The target is a bacterial protein containing a dinitrogenase iron-molybdenum cofactor biosynthesis domain: MKIAVAAVGKDPISEISPRSGRSKFYLIFDDRVNLLEVLSNPFSRGGGGAGFGVAKMLADKKVDIVIGNQKGEHFEEALQARGIEYYQMTGAAKDAVALILGTEKKKEA

The starting binder is an antibody Fv, numbered sequentially along each chain: VH: EVQLVQSGAEVKKPGSSVKVSCKASGYTYILDYIHWVRQAPGQGLEWIGYINVNSGFKKYAQKFQGRVTLTSDKSTSTAYMELSSLRSEDTAVYYCARYRPLKPDDVVWGQGTTVTVSS VL: DIQMTQSPSSLSASVGDRVTITCRASEHIDDELSWYQQKPGKVPKLLIYNADNLAEGVPSRFSGSGSGTDFTLTISSLQPEDVATYYCQHYETRSWTFGQGTRLEIK

Predicted starting complex, target first:
């Protein structure tokens, strides 16, 4: 399982980007929270269609889940069309990945 | 120890729809997935699709795309599988199963729901 | 979708025999493969996961091997209670596909 984080910087403690389809970087983690790869976003300064380009790029890397800080309606749709889940979260990239992988849902009781 | 309890047997006419429920005792993880699998009489296991019961994200097997709808109700911990335009070939036992991608051995099966499609 | 092909479709063997069932994936799935046992009227029971990991409570006469596209389930010494249908199943990318099954009978 691969998890990509839209991030403002290249290292695992970088903040999750407020512009999910146009972040400067995507940090790809494995399901043990190891950083596998850092992708620079060639679409970060582009106009419309950036979300489709990013979704294709991440699908080609076999990413299963994307974490971002913002709902981008076209980006989320582009990810879903390629079988990629999207989660909206804040904070440091590595911490968000660990949270998704390790956190039990709070029981209703 | 999640337990899955499915709705009772159904008899349907061709062209109608069926909605099978799968109630869990609870979902404990963000990545909790309910898979649906069917088995026609004397046949093998056939995967239908899955739903992430927390996010609502879903994926269908290509064969069922366009006829199946998977949903979940978080307030009741219940997943649903609806199959439309029923045919006699859809006669099967329908199973739900809870799957965790990080713990593939932590799989739990529902008891199965018999759906019979006859004219 | 990834296809899973089992061989043989059925077999008969004697108590005490070594039984081997094979499974081939249409694409490389690393070790993301499980083996299930199913008896008539019962839900499927997990035997092996990650190609070669024995599930809890499963007798040690069951073993799995393989990676990539070619996988094997072995029963080292067949017992009467092992009469069942056996399925391989991949779970790469959270999608599932089952093999067509192998029906195992006692002679």
């Amino acid at each position: 399982m691969k998890i990509a984080v839209a991030a403002v910087g290249k290292d695992p403690i970088s903040e999750i980007s407020p512009r999910s389809g146009r972040s400067k970087f995507y940090l790809i983690f494995d399901d043990r929270v190891n950083l596998l790869e850092v992708l620079s976003n060639p679409f970060s300064r582009g106009g419309g269609g950036a979300g489709f380009g990013v979704a294709k790029m991440l699908a080609d890397k076999k990413v299963d889940i994307v974490i971002g800080n913002q709902k981008g309606e076209h980006f989320e749709e582009a990810l879903q069309a390629r079988g990629i889940e999207y989660y909206q979260m804040t904070g440091a990239a590595k911490d968000a990945v660990a949270l998704i992988l390790g956190t039990e849902k709070k029981k209703e009781a | 120890e999640v337990q899955l309890v499915q709705s009772g047997a159904e008899v349907k006419k061709p062209g109608s729809s069926v909605k099978v429920s799968c109630k869990a005792s609870g979902y404990t993880y963000i990545l909790d997935y309910i898979h649906w699998v069917r088995q026609a009489p004397g046949q093998g296991l056939e995967w239908i699709g899955y739903i992430n019961v927390n996010s609502g994200f879903k994926k269908y097997a290509q064969k069922f795309q366009g006829r199946v709808t998977l949903t979940s109700d978080k307030s009741t911990s219940t997943a649903y599988m609806e199959l439309s335009s029923l045919r006699s070939e859809d006669t099967a036992v329908y199973y739900c199963a809870r799957y965790r991608p990080l713990k593939p051995d932590d799989v739990v099966w529902g008891q199965g729901t018999t759906v019979t499609v006859s004219s | 979708d990834i296809q899973m092909t089992q061989s043989p479709s059925s077999l008969s063997a004697s108590v005490g025999d070594r039984v081997t069932i094979t499974c081939r994936a249409s694409e490389h799935i690393d070790d993301e493969l499980s083996w299930y046992q199913q008896k008539p009227g019962k839900v499927p029971k997990l035997l092996i996961y990650n190609a070669d990991n024995l599930a809890e409570g499963v007798p040690s006469r069951f073993s799995g091997s393989g990676s990539g596209t070619d996988f094997t389930l072995t029963i080292s010494s067949l017992q009467p209670e092992d009469v069942a249908t056996y399925y391989c199943q991949h779970y790469e990318t959270r999608s599932w596909t089952f093999g067509q099954g192998t029906r195992l009978e006692i002679k």

The site includes the target's amino-terminal M1, strand residues I65, E85 and Y87, helical I100 and L101, and charged loop residues such as D31, R32 and D64. All structures and effects on binding here are a model's computed guesses, and none is measured.

## Mutant 1: heavy 102

Is this binder improved by heavy L102→A, in CDR-H3?

Prediction: It appears so. Leucine lies against target D31 and L101, while alanine keeps only L101. Elsewhere, heavy Y29 reaches target T103, and heavy Y33 and light E32 reach target M1. Perhaps the smaller side chain lets neighbouring loops settle closer. The edit is carried forward.

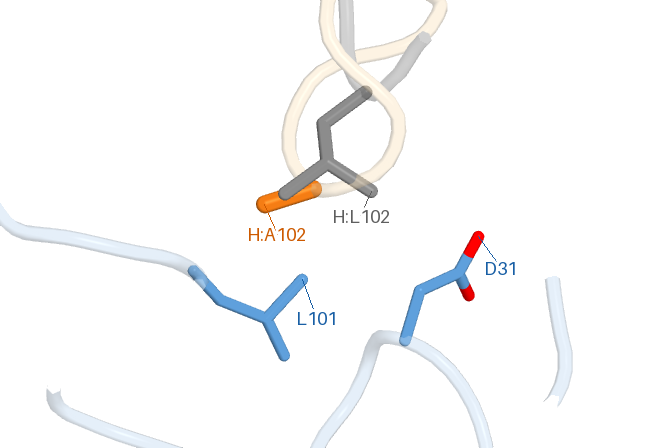
Heavy L102→A beside target D31 and L101, with the old side chain gray, the new one orange and target residues blue. Only one of the repeated predictions is pictured each time, with dashes for its possible hydrogen bonds; the text follows the consensus of the predictions, so the two can differ.

## Mutant 2: heavy 52

With heavy N52→Y, in CDR-H2, would the binder hold the target more firmly?

Prediction: No, far less firmly. Asparagine hydrogen-bonds to target E85 and Y87. With tyrosine, the model cannot place the binder reliably, so there are no new contacts to interpret. The ring may be too large for this polar spot.

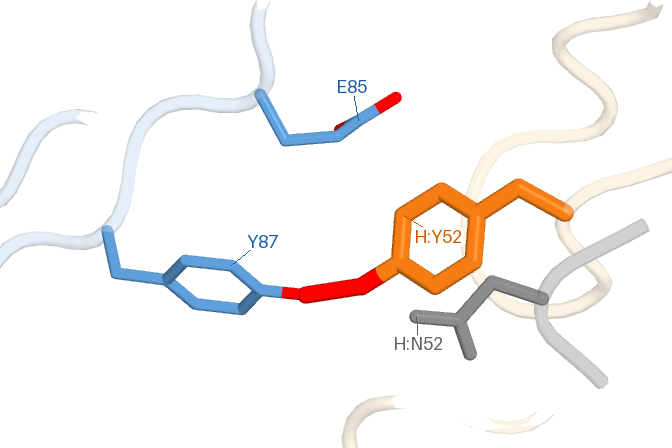
Heavy N52→Y beside target E85 and Y87.

## Mutant 3: heavy 102

Weaker or stronger: the binder with heavy A102→M?

Prediction: Weaker. Methionine touches target D31 as well as L101, as leucine does, but heavy Y29 loses target T103 and heavy Y33 loses target M1. Both longer side chains trail alanine, suggesting that bulk here holds other parts of the binder away.

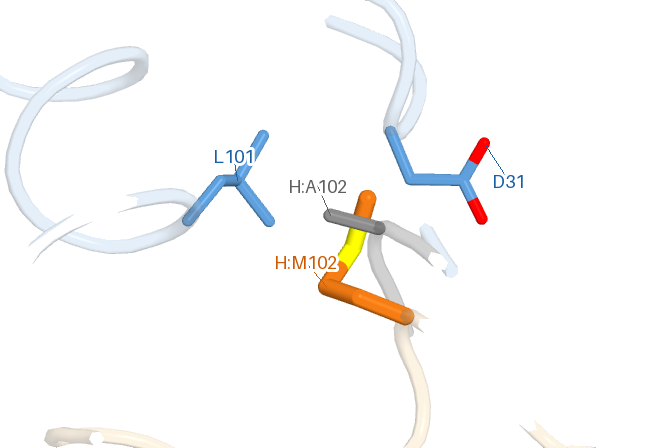
Heavy A102→M beside target D31 and L101.

## Mutant 4: light 32

Does light E32→Y, in CDR-L1, improve the binder?

Prediction: It appears so. Glutamate bonds to the backbone of target M1 but puts its negative charge near target D31. Tyrosine hydrogen-bonds to that aspartate and rests against it and target R32, plausibly replacing repulsion with attraction. Light N50 gains a bond to target R32, and light E92 trades a salt bridge with target K62 for a backbone bond to M1. We keep the tyrosine.

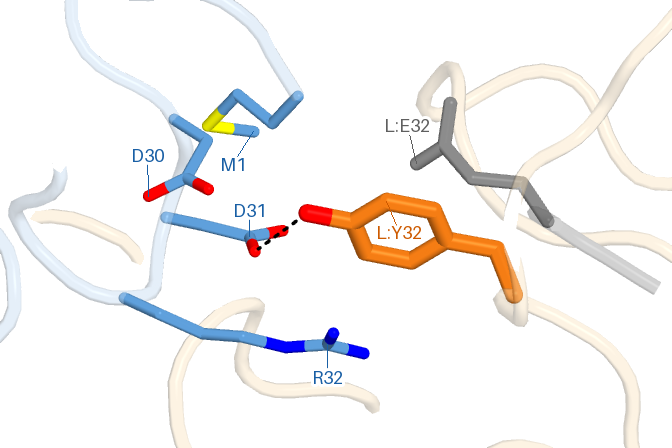
Light E32→Y among target M1, D30, D31 and R32.

## Mutant 5: light 32

Would light Y32→G give a firmer hold?

Prediction: No, a looser one. Glycine makes no lasting contact, giving up the tyrosine's hold on target D31 and R32. Light D31 and N50 also lose target R32, while contacts around target K62 reshuffle. Having no charge is apparently insufficient here, and the tyrosine side chain itself seems to contribute.

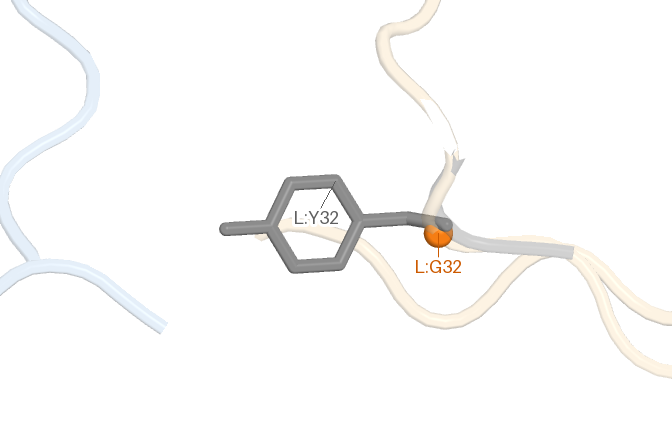
Light Y32→G, with the old binder laid onto the new pose and no target residue near enough to draw.

## Mutant 6: heavy 53, 55 and 103

Weaker or stronger: the binder with heavy V53→I/S55→N/K103→H?

Prediction: Stronger. In CDR-H2, neither residue at 53 touches the target consistently. Serine 55 hydrogen-bonds to target E85, whereas asparagine, whose amide can both donate and accept, engages Y87 too. In CDR-H3, histidine bonds to the backbone of target L101, where lysine has no stable partner. Heavy A102 also reaches target D31. These edits arrive together, so none can claim the credit, and all are carried forward.

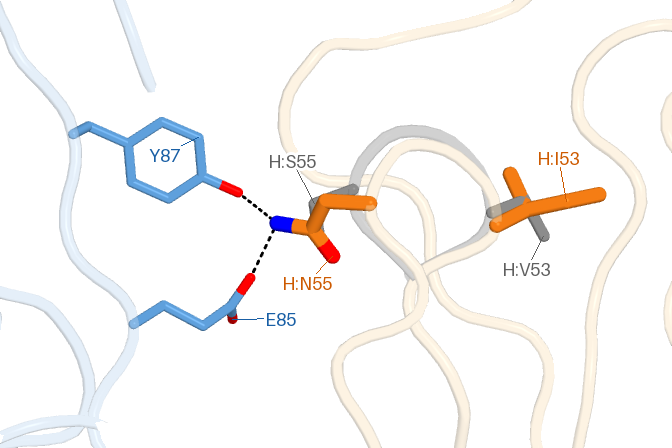
Heavy V53→I/S55→N near target E85 and Y87.

## Mutant 7: heavy 31

Is the binder improved by heavy L31→R, in CDR-H1?

Prediction: It appears not; binding worsens sharply. Leucine nestles against target I65, Y87 and I100, while the arginine mutant has no dependable modelled position. A long, charged side chain is probably a poor match for this hydrophobic patch.

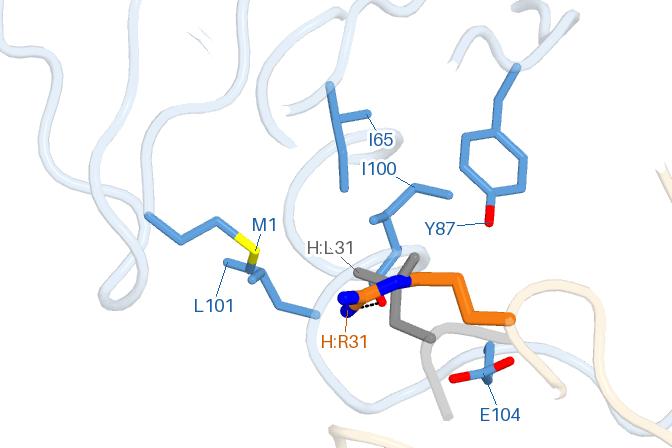
Heavy L31→R near target I65, Y87 and I100.

## Mutant 8: light 94

With light R94→T, in CDR-L3, would the binder grip more firmly?

Prediction: No, less firmly. Arginine forms salt bridges with target D64 and E85, bonds to the D64 backbone and lies against M1. Threonine merely touches D64. Heavy K59 and R100 gain bonds to the target backbone, but these apparently cannot replace a positive charge between acidic residues.

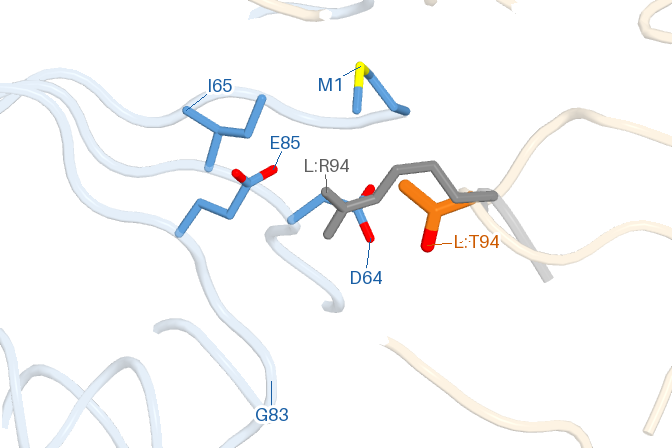
Light R94→T near target M1, D64 and E85.

## Mutant 9: heavy 101

Weaker or stronger: the binder with heavy P101→L, in CDR-H3?

Prediction: Much weaker. Proline rests on target M1. Leucine keeps that contact and adds target L101, which heavy A102 loses, while heavy Y27 and Y29 gain contacts. This hardly explains so large a drop. Proline's constrained backbone may be what shapes the loop.

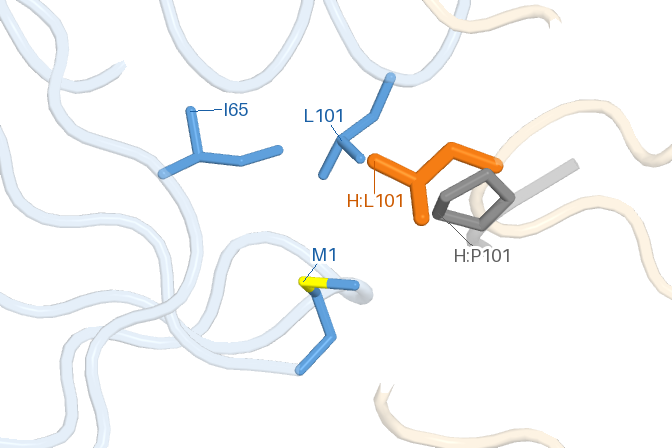
Heavy P101→L near target M1, I65 and L101.

## Mutant 10: light 93

Does light T93→S, in CDR-L3, improve the binder?

Prediction: It appears so. Threonine only grazes target D64, whereas serine hydrogen-bonds to it. Both carry a hydroxyl, but without the methyl group it may turn more easily toward the aspartate. Serine joins the best design so far.

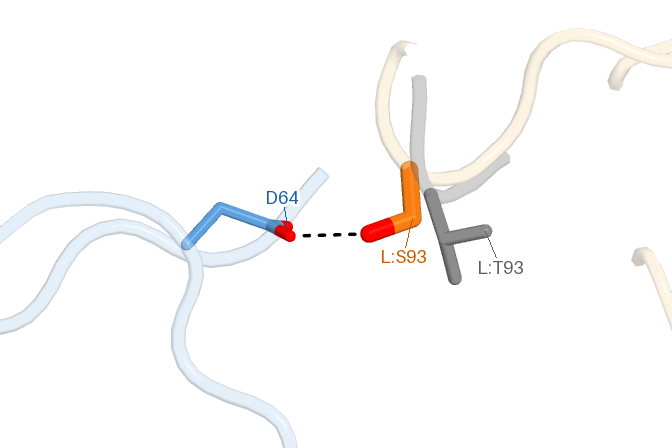
Light T93→S beside target D64.

## Mutant 11: heavy 101

Would heavy P101→I make the binder hold on more firmly?

Prediction: No, far less firmly. Like leucine, isoleucine keeps proline's contact with target M1 and adds target L101, so the contacts again leave the loss unexplained. The shared result suggests that proline's shape matters more than extra hydrophobic surface.

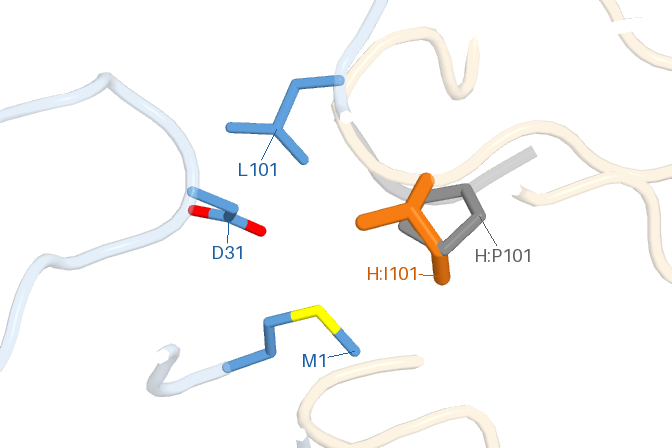
Heavy P101→I near target M1, D31 and L101.

## Mutant 12: heavy 28

Weaker or stronger: the binder with heavy T28→S, in CDR-H1?

Prediction: Neither. Threonine brushes target K105, while serine makes a backbone-to-backbone bond with K106, which needs no particular side chain. Light R94 gains a bond to target G83, and heavy H103 loses its bond to target L101. These shifts may cancel, and threonine stays.

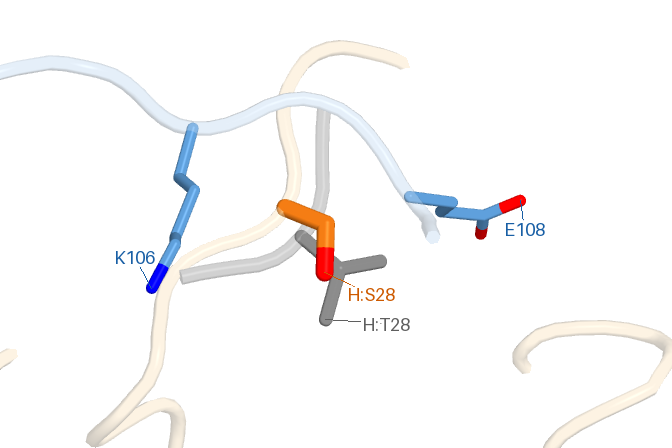
Heavy T28→S near target K106 and E108.

## Mutant 13: light 32

Is the binder improved by light Y32→E, which restores the starting residue?

Prediction: It appears not; binding worsens. Tyrosine's bond and packing with target D31 disappear. Glutamate regains the backbone of target M1 but again brings like charges together, and light R94 loses its salt bridge with target D64. The preference for tyrosine thus persists in this later design.

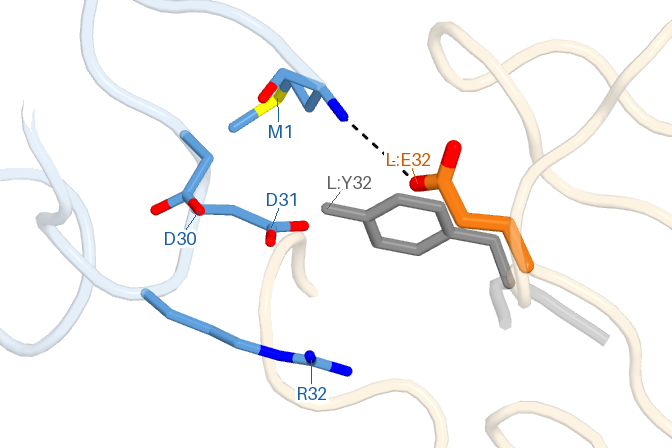
Light Y32→E among target M1, D30, D31 and R32.

## Mutant 14: heavy 29, 31 and 55

With heavy Y29→S/L31→Q/N55→K, would the binder hold more firmly?

Prediction: No, far less firmly. Serine 29 gives up a faint touch on target E104. Glutamine 31 bonds to target Y87 and lies against I100 and L101, but loses leucine's contact with I65. Lysine 55 rests on target Y87 without asparagine's bonds to it and E85. Heavy N52 also loses target E85, and heavy F57 slides from target G83 and I84 onto Y87. Both packing and hydrogen bonding are disturbed, and we cannot blame any single edit.

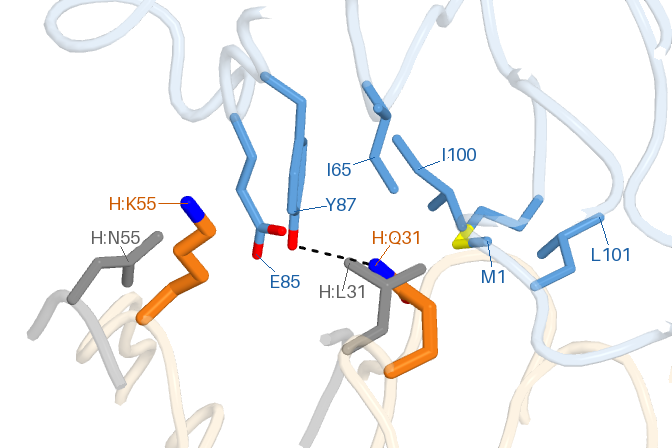
Heavy L31→Q/N55→K near target I65, E85, Y87, I100 and L101.

## Mutant 15: heavy 33

Weaker or stronger: the binder with heavy Y33→R, in CDR-H1?

Prediction: Much weaker. Tyrosine both hydrogen-bonds to target E85 and lies against it. Arginine offers a salt bridge instead, but heavy L31 loses target Y87, and light R94 loses target M1 and the D64 backbone, despite new packing by heavy L31 and light S93. Since light R94 already pairs with E85, another positive charge may unsettle the arrangement.

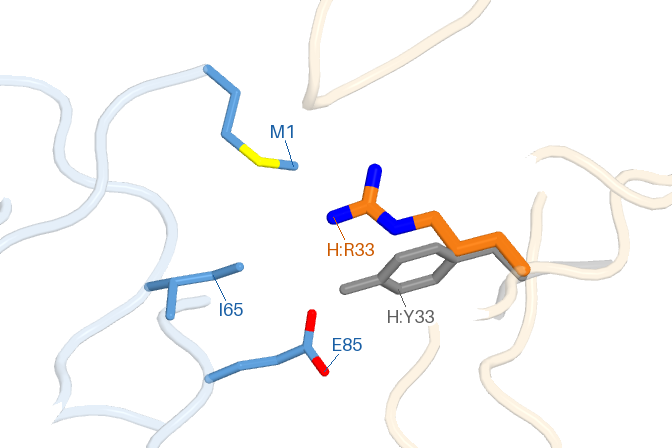
Heavy Y33→R near target M1, I65 and E85.

## Mutant 16: heavy 28

Does heavy T28→V improve the binder?

Prediction: It appears not; little changes. Threonine skims target K105, and the similarly shaped valine skims K105, K106 and K107. Together with the serine result, this suggests a peripheral position where the hydroxyl matters little. Threonine stays.

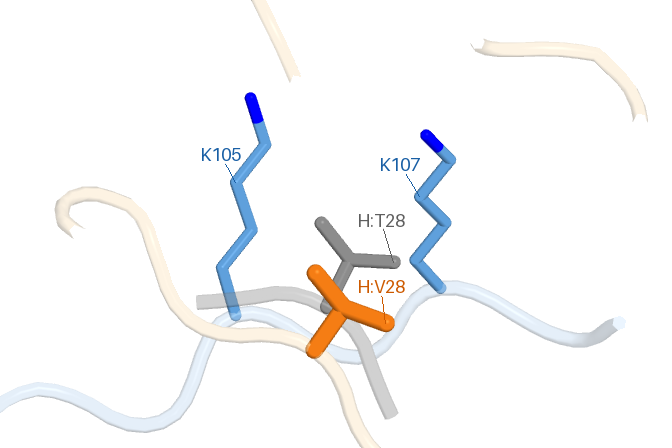
Heavy T28→V near target K105 and K107.

## Mutant 17: heavy 31

Would heavy L31→F give a firmer hold?

Prediction: No, a far looser one. Phenylalanine touches target I65, Y87 and I100, just as leucine does, but heavy I30 loses target I100 and light R94 loses its salt bridge with target D64. The larger ring may displace the binder. Taken with arginine's result, this suggests that the patch selects for fit as well as hydrophobicity.

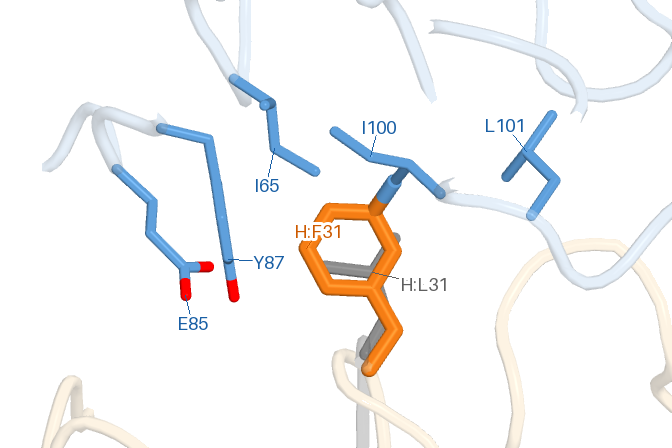
Heavy L31→F near target I65, E85, Y87, I100 and L101.

## What this target wants

The best design overall is mutant 10, carrying heavy V53→I/S55→N/L102→A/K103→H and light E32→Y/T93→S. It is predicted to bind far better than the start, and its interface is modelled with confidence.

Its sequence is: VH: EVQLVQSGAEVKKPGSSVKVSCKASGYTYILDYIHWVRQAPGQGLEWIGYININNGFKKYAQKFQGRVTLTSDKSTSTAYMELSSLRSEDTAVYYCARYRPAHPDDVVWGQGTTVTVSS VL: DIQMTQSPSSLSASVGDRVTITCRASEHIDDYLSWYQQKPGKVPKLLIYNADNLAEGVPSRFSGSGSGTDFTLTISSLQPEDVATYYCQHYESRSWTFGQGTRLEIK

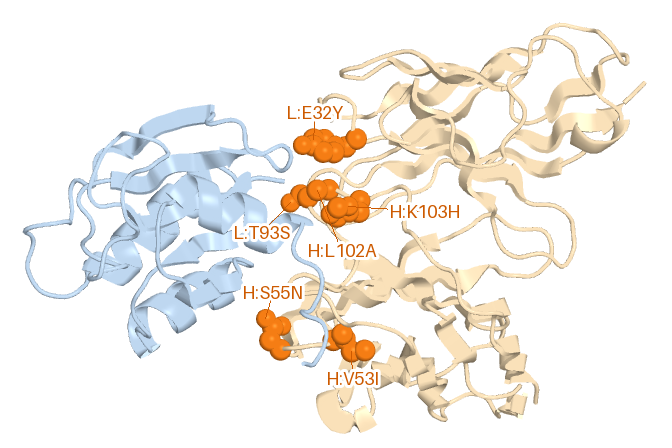
The whole final complex, with the target pale blue, the binder pale orange and side chains that differ from the start as orange spheres.

The predictions favor leucine at heavy 31, fitted against target I65, Y87 and I100. Around target E85, they favor neutral hydrogen-bonding side chains at heavy Y33 and N52, with the positive charge supplied by light R94, which also pairs with target D64. Light 93 does better with serine's small hydroxyl side chain facing D64, and light 32 with tyrosine facing target D31. CDR-H3 does best with proline at 101, against target M1, and a small alanine at 102.

Heavy N55 and H103 add hydrogen bonds, but their benefit is seen only jointly with I53. Heavy I30 and F57 supply packing, though neither is tested, and heavy 28 tolerates both replacements tried.

The predictions argue against an acid or glycine at light 32, arginine at heavy 31 or 33, extra bulk at heavy 31, 52 or 102, and giving up heavy P101 or light R94. An added contact is a poor guide on its own, since several mutants gain one and are still predicted to bind more weakly.